# Minibinder design against a large polyvalent protein associated domain

The target was the large polyvalent protein associated domain-containing protein from Oscillospiraceae.

Target sequence: MNGSMNTKIHYLYRDADNYKVHNSCVIKGVLTPEQINVILSCCDAGEYFIPNQVGLPERKFEKIDPQVDHCWFELTRDDFEYTDQPANVPVTAQQLTDHFIAAKDSWNDCEFFEQSDQNITDLHIKM

Starting binder: MPREDYKDLRKKLKKLAEKNPELAESLEAFLDESGRTAEAREQAKKRSTHYEEMERILEAVEQ

Predicted complex (target, then binder):
């Protein structure tokens, strides 16, 4: 470990028709293997996350198609690499880990749903 | 709405490939389809059927 190293994180947006947009960013500091294990364990089904909810940028398709688009991005163990490139997002390794822990079991995909469908709020939910 | 289902479909197909080595190569190629780039979606003239094909494969195996 040295103080000049950062972590480059790759993540994938895949629509329901398997079209892909590759994402990457560089966070400040080194994610340890234990932190990476924690992060992946916090992902939905061990693989899916919402970058904006953990402080990371999102790149998707410019035109949203409600039939195939969604809010989920993919992350795997092979997507982390160490680099001496300067950080380009305002998130440290510890902050990112804490953000994933906070998001575990509380990922919010309702916001995308409302953006892609109209009138869902017009339905009266029976109780 | 169908976004939630796509994750489950991919997971089920990955499990199918693990359990059926004779199908693994073709299922993995289908699941990957590296030619489906961002540029390819922008150039597509009609909606792809990849999601529906995942459903058809799983339905056929369940019989």
């Amino acid at each position: 470990m040295n103080g000049s190293m950062n972590t480059k994180i790759h993540y994938l947006y895949r629509d329901a028709d398997n079209y892909k947009v590759h994402n990457s960013c560089v966070i400040k500091g080194v994610l340890t293997p234990e932190q990476i294990n924690v992060i992946l364990s916090c992902c939905d089904a061990g693989e899916y996350f919402i970058p904006n909810q953990v402080g990371l940028p999102e790149r998707k398709f410019e035109k949203i198609d409600p039939q195939v688009d969604h809010c989920w991005f993919e992350l795997t163990r092979d997507d982390f690499e160490y680099t001496d490139q300067p950080a380009n997002v305002p998130v440290t390794a510890q902050q990112l880990t804490d953000h994933f822990i906070a998001a575990k079991d509380s990922w919010n995909d309702c916001e995308f749903f409302e953006q892609s469908d109209q009138n869902i709020t017009d339905l009266h939910i029976k109780m | 709405m169908p976004r939630e289902d796509y994750k489950d479909l991919r997971k089920k197909l990955k499990k199918l490939a693990e359990k059926n080595p004779e199908l693994a190569e073709s299922l993995e190629a289908f699941l990957d389809e590296s030619g489906r780039t961002a540029e390819a979606r922008e150039q597509a003239k009609k909606r792809s059927t990849h999601y529906e094909e995942m459903e058809r494969i799983l339905e056929a195996v369940e019989q």

All structures and effects on binding described here were predicted by computer, not measured in a laboratory.

## Helix 1 and the loops

Step 1 swapped binder E to L at position 4 and E to A at position 18, both in helix 1. Neither glutamate had a steady target contact. The variant came out behind the starting design in the prediction. It had no reliable pose, and the contacts did not explain the loss.

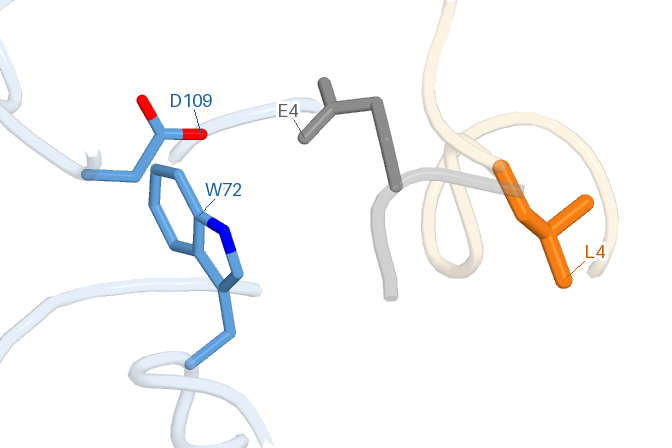
E to L at position 4, overlaid on the earlier pose near target W72 and D109, with the old side chain gray, the new one orange and target residues blue. The close-ups each come from a single predicted structure, whose polar contacts are dashed; the discussion ignores those that don't recur across predictions.

Step 2 changed two binder loop residues, E to N at position 33 and R to P at position 47. The backbone of E33 had hydrogen-bonded to target K20, while R47 had formed salt bridges with target D17 and D65 and rested against V68. The pair was superior by the score and became the baseline. N33 kept the backbone bond, and P47 made no lasting contact. Binder R36 gained a backbone bond to target K20, and binder H50 a hydrogen bond to target N18. Proline may have stiffened its loop usefully, though neither swap was tested alone.

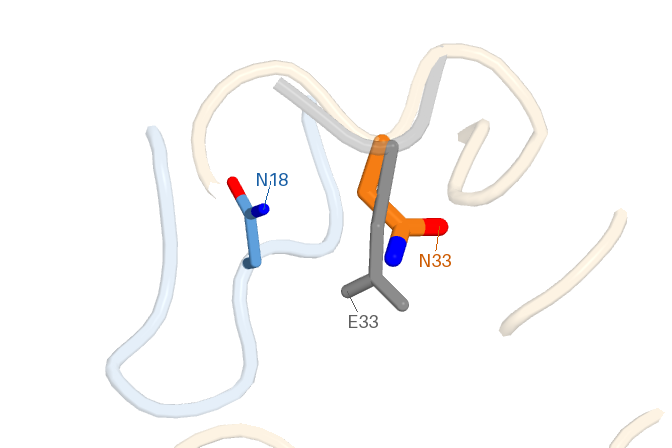
E to N at position 33, with target N18.

## Contacts around target R14 to N18

In step 3, the binder received F to Y at position 30 (helix 2) and Y to F at position 51 (helix 4). F30 had grazed target N18, and Y51 had bonded through its backbone to target D17. The result was far inferior by the score, with no dependable pose. Adding one ring hydroxyl and removing another may have disturbed the binder's own packing.

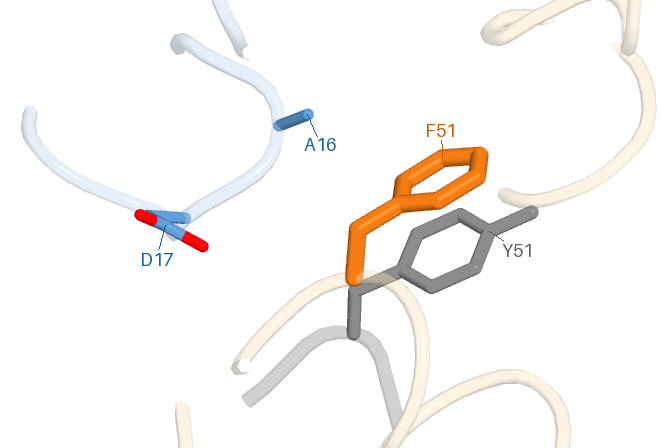
Y to F at position 51, with target A16 and D17.

Step 4 combined binder R to K at position 10 (helix 1) with T to A at position 49 (helix 4). R10 had lain against target R14 despite their like charges, and T49 had brushed target D17. The prediction put this variant far behind and could not place it confidently. Arginines can stack their flat ends, which lysine cannot mimic, but the T49 swap could also have been responsible.

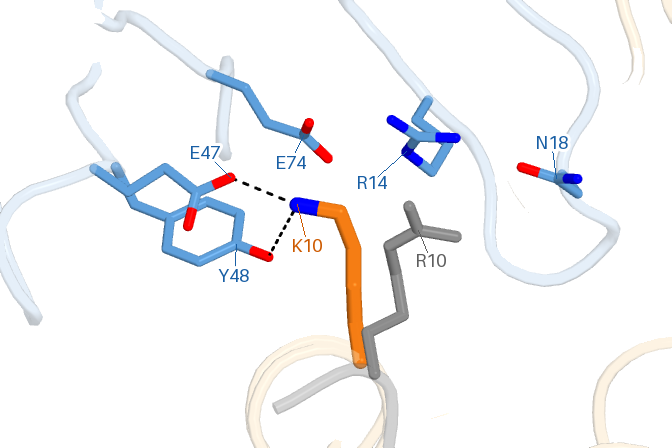
R to K at position 10, with target R14, N18, E47 and Y48.

## Charged and aromatic contacts of helices 1 to 3

Step 5 made two swaps in binder helix 1, R to E at position 3 and K to R at position 14. R3 had touched target A16 and Q67 and bonded to the Q67 backbone, and K14 had a salt bridge with target E47. The design came out far behind in the prediction. R14 kept that bridge, while E3 lay against target H70 and W72, close to acidic D109. Binder R36 gained a salt bridge with target D17, but binder Y51 lost its bond there. Repulsion at E3 was a plausible contributor.

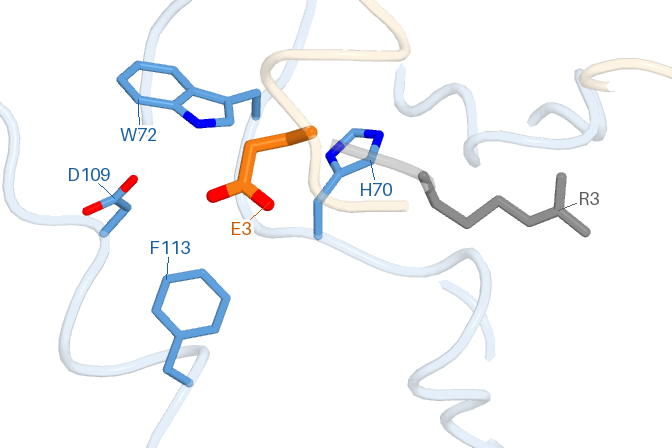
R to E at position 3, with the old binder overlaid on the new pose near target H70, W72, D109 and F113.

Step 6 introduced binder D to Y at position 32 (helix 2) and R to I at position 41 (helix 3). The D32 backbone had bonded to target K20. R41 had bridged to target D15 and D69, packed against Y19 and F61, and bonded to the K63 backbone. By the score, the variant was far inferior, and its pose was uncertain. Isoleucine offered no charge to those aspartates, a likely cost, though Y32 may have contributed.

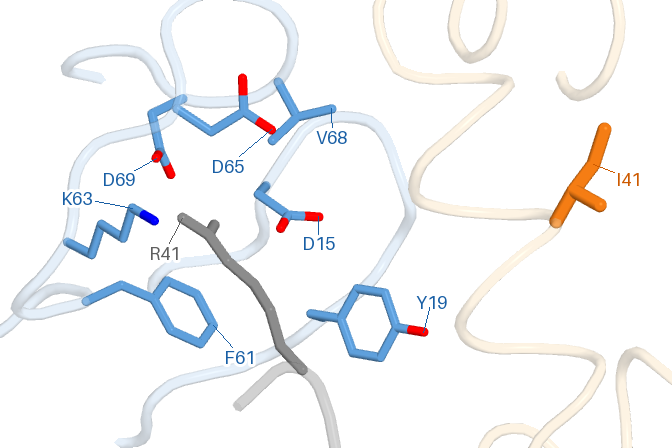
R to I at position 41, overlaid on the earlier pose near target D15, Y19, F61 and D69.

Step 7 was a single swap in binder helix 1, Y to A at position 6. The tyrosine had packed against target A16 and H70 and hydrogen-bonded to H70. The swap came out behind in the prediction. A6 reached only A16, suggesting that the ring and hydroxyl mattered for engaging H70.

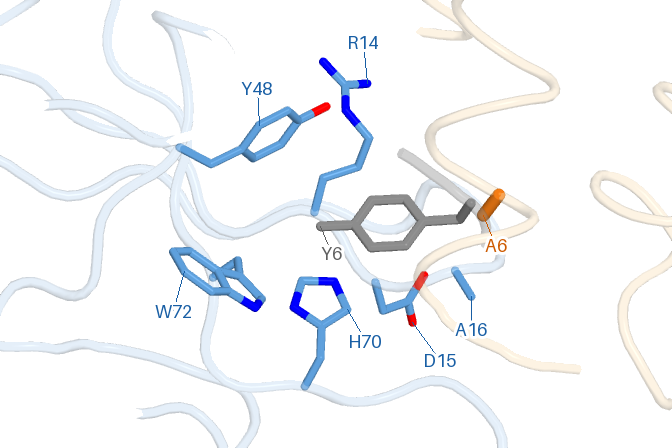
Y to A at position 6, with target A16, H70 and W72.

Step 8 changed the neighboring binder residue, K to I at position 7. The lysine had paired with target D44 and lain against Y48 and W72. This design was far inferior by the score. I7 retained only Y48, although binder Y6 gained contact with target D15 and binder S48 a backbone bond to target D17. A long, flexible, positive side chain probably suited this acidic and aromatic patch better than a short, branched one.

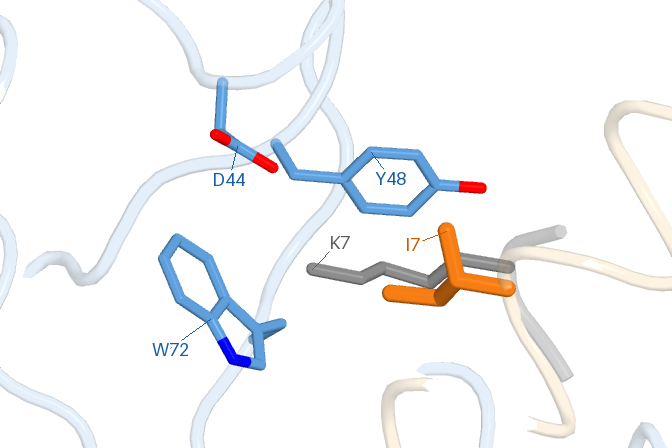
K to I at position 7, with target D44, Y48 and W72.

Step 9 paired binder Y to L at position 6 with R to Y at position 41. Y6 had engaged target A16 and H70, and R41 the site around target D15, Y19, F61 and D69. The pair fell far behind in the prediction, without a trustworthy pose. Leucine could not hydrogen-bond to H70 and tyrosine could not form salt bridges, so either might have hurt.

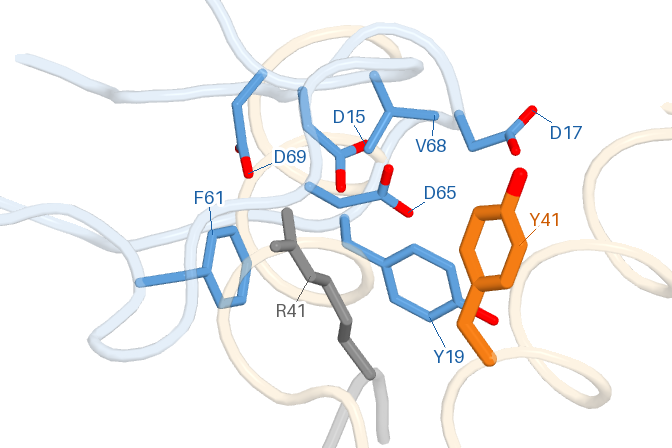
R to Y at position 41, overlaid on the earlier pose near target D15, Y19, F61 and D69.

## Target D17 and its surroundings

Step 10 swapped binder S to G at position 48, in the loop before helix 4. The serine had rested against target D17. The design came out ahead in the prediction and became the baseline. The backbones of binder G48 and T49 now bonded to D17, and binder R36 formed a salt bridge with it while losing one backbone bond to target K20. Glycine's small size and flexibility probably let the loop close around the aspartate.

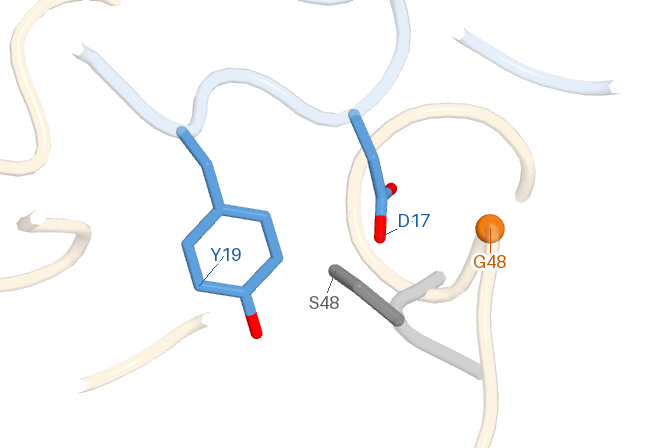
S to G at position 48, with target D17 and Y19.

Step 11 made binder R to H at position 41 and H to F at position 50 (helix 4). R41 had bridged to target D15 and D69, and H50 had contacted target D17 and N18. The variant was inferior by the score. H41 still packed against target Y19 and F61 but lost the salt bridges and the K63 bond. F50 kept its packing and backbone bond to D17 but not the bond to N18. Among other shifts, binder R36 lost its bridge to D17. Packing apparently could not replace these polar contacts.

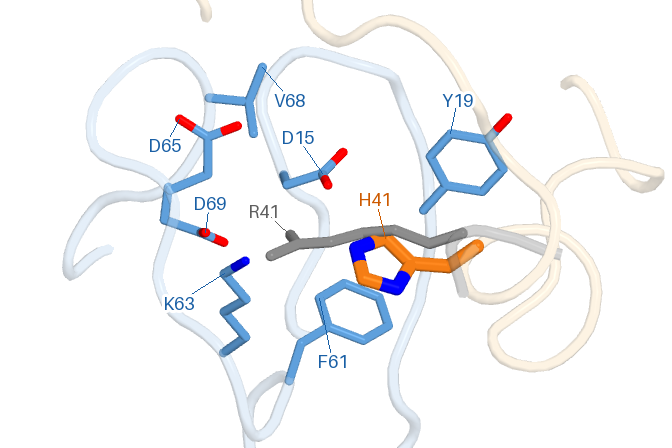
R to H at position 41, with target D15, Y19, F61 and D69.

Step 12 brought binder K to E at position 14 and L to H at position 31 (helix 2). In this baseline K14 had only skimmed target E47, and the L31 backbone had bonded to target N18. The prediction left the variant far behind, with no convincing pose. E14 may have repelled E47, or histidine may have upset the packing of helix 2.

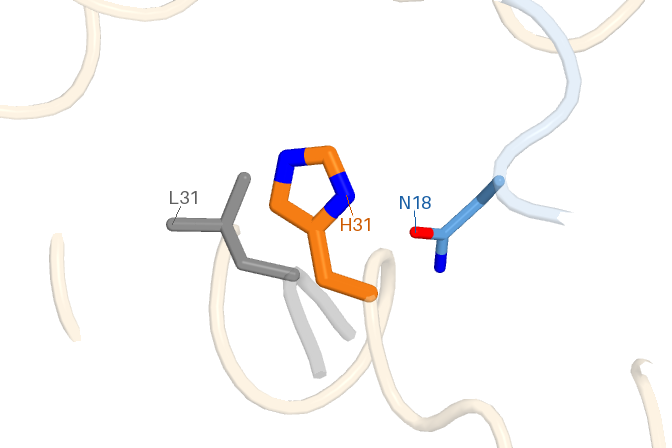
L to H at position 31, with target N18.

In step 13, the binder swaps were E to H at position 4 and H to R at position 50. E4 had sat near like-charged target D109, while H50 had packed against and bonded to target D17 and N18. The design proved far inferior by the score and could not be placed reliably. Arginine may have fitted poorly where the compact histidine sat, though its effect was not isolated.

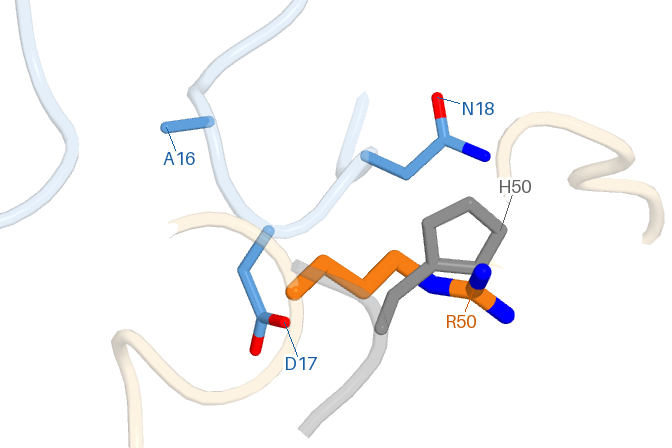
H to R at position 50, with target A16, D17 and N18.

Step 14 changed only binder Y to I at position 51, whose backbone had bonded to target D17. It came out far behind in the prediction, lacking a credible pose. A backbone contact alone did not explain this, but the tyrosine may have helped hold helix 4 in position.

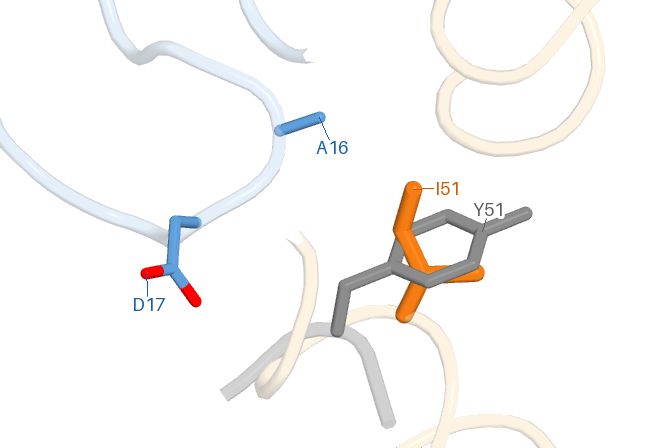
Y to I at position 51, with target A16 and D17.

Step 15 combined binder K to L at position 7 with R to M at loop position 36. K7 had contacted target D44 and Y48. R36 had run along target D17 to K20, with a salt bridge to D17 and hydrogen bonds to Y19 and the D17 backbone. The score marked the pair as far inferior. L7 packed against Y48 and W72, and M36 kept its packing and backbone pairing with K20, but both lost their polar side-chain bonds. Binder K11 took over the D44 bridge, while binder Y6 lost its bond to target H70. Hydrophobic replacements seemingly supplied too little here.

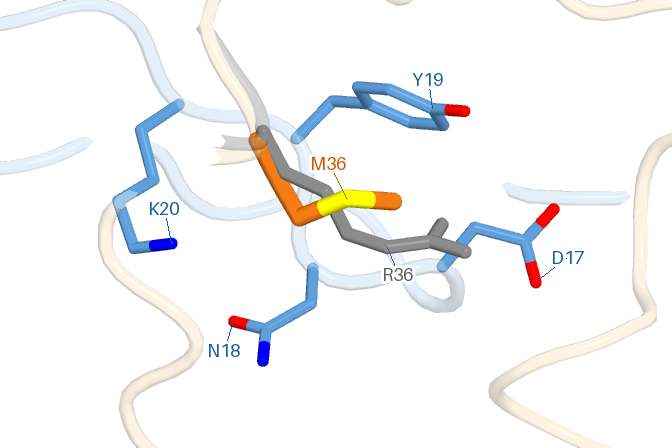
R to M at position 36, with target D17, N18, Y19 and K20.

## The binder's N-terminus and the loop before helix 4

Step 16 swapped binder M to N at position 1 and K to H at position 46. Neither loop residue had held a steady target contact. The variant came out ahead in the prediction and became the baseline. N1 lightly touched target Q67, and H46 target D17. Binder R3 gained packing against target V68, and binder K7 regained target W72 while losing its D44 bridge. These small shifts did not clearly explain the gain.

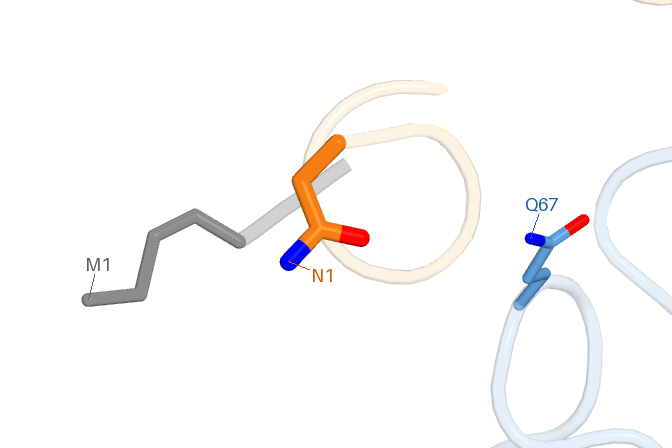
M to N at position 1, with the old binder overlaid on the new pose near target Q67.

## What the target favors

The best design came from step 16 and carried N1, N33, H46, P47 and G48. It was far superior to the start by the score, with a confidently predicted interface.

Final binder: NPREDYKDLRKKLKKLAEKNPELAESLEAFLDNSGRTAEAREQAKHPGTHYEEMERILEAVEQ

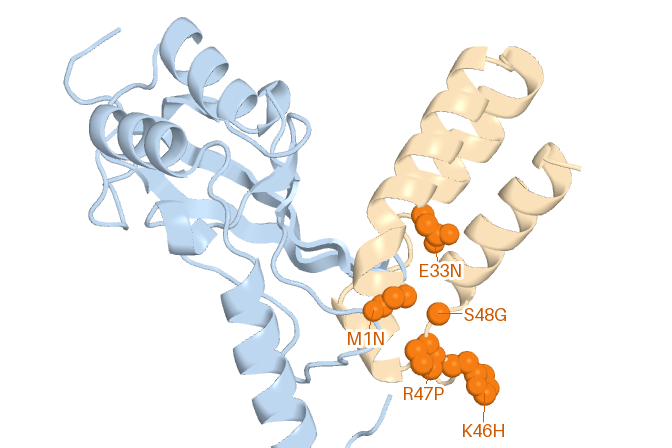
The final complex, with the target pale blue, the binder pale orange and side chains that differ from the start as orange spheres.

The predictions favored surrounding target D17 with the backbone of binder positions 48 to 51, with glycine at 48 and tyrosine at 51. Binder L31, D32, N33, R36 and A38 added backbone bonds to target N18 and K20. In helix 1, the predictions favored tyrosine at 6 for target H70 and lysine at 7 for target Y48 and W72, although the D44 bridge proved dispensable.

Evidence from paired swaps also favored arginine at binder position 36 for target D17, arginine at 41 for target D15 and D69, and histidine at 50 for target N18. The predictions argued against trading these polar contacts for packing alone and, more tentatively, against acids at binder positions 3 and 14, near target D109 and E47.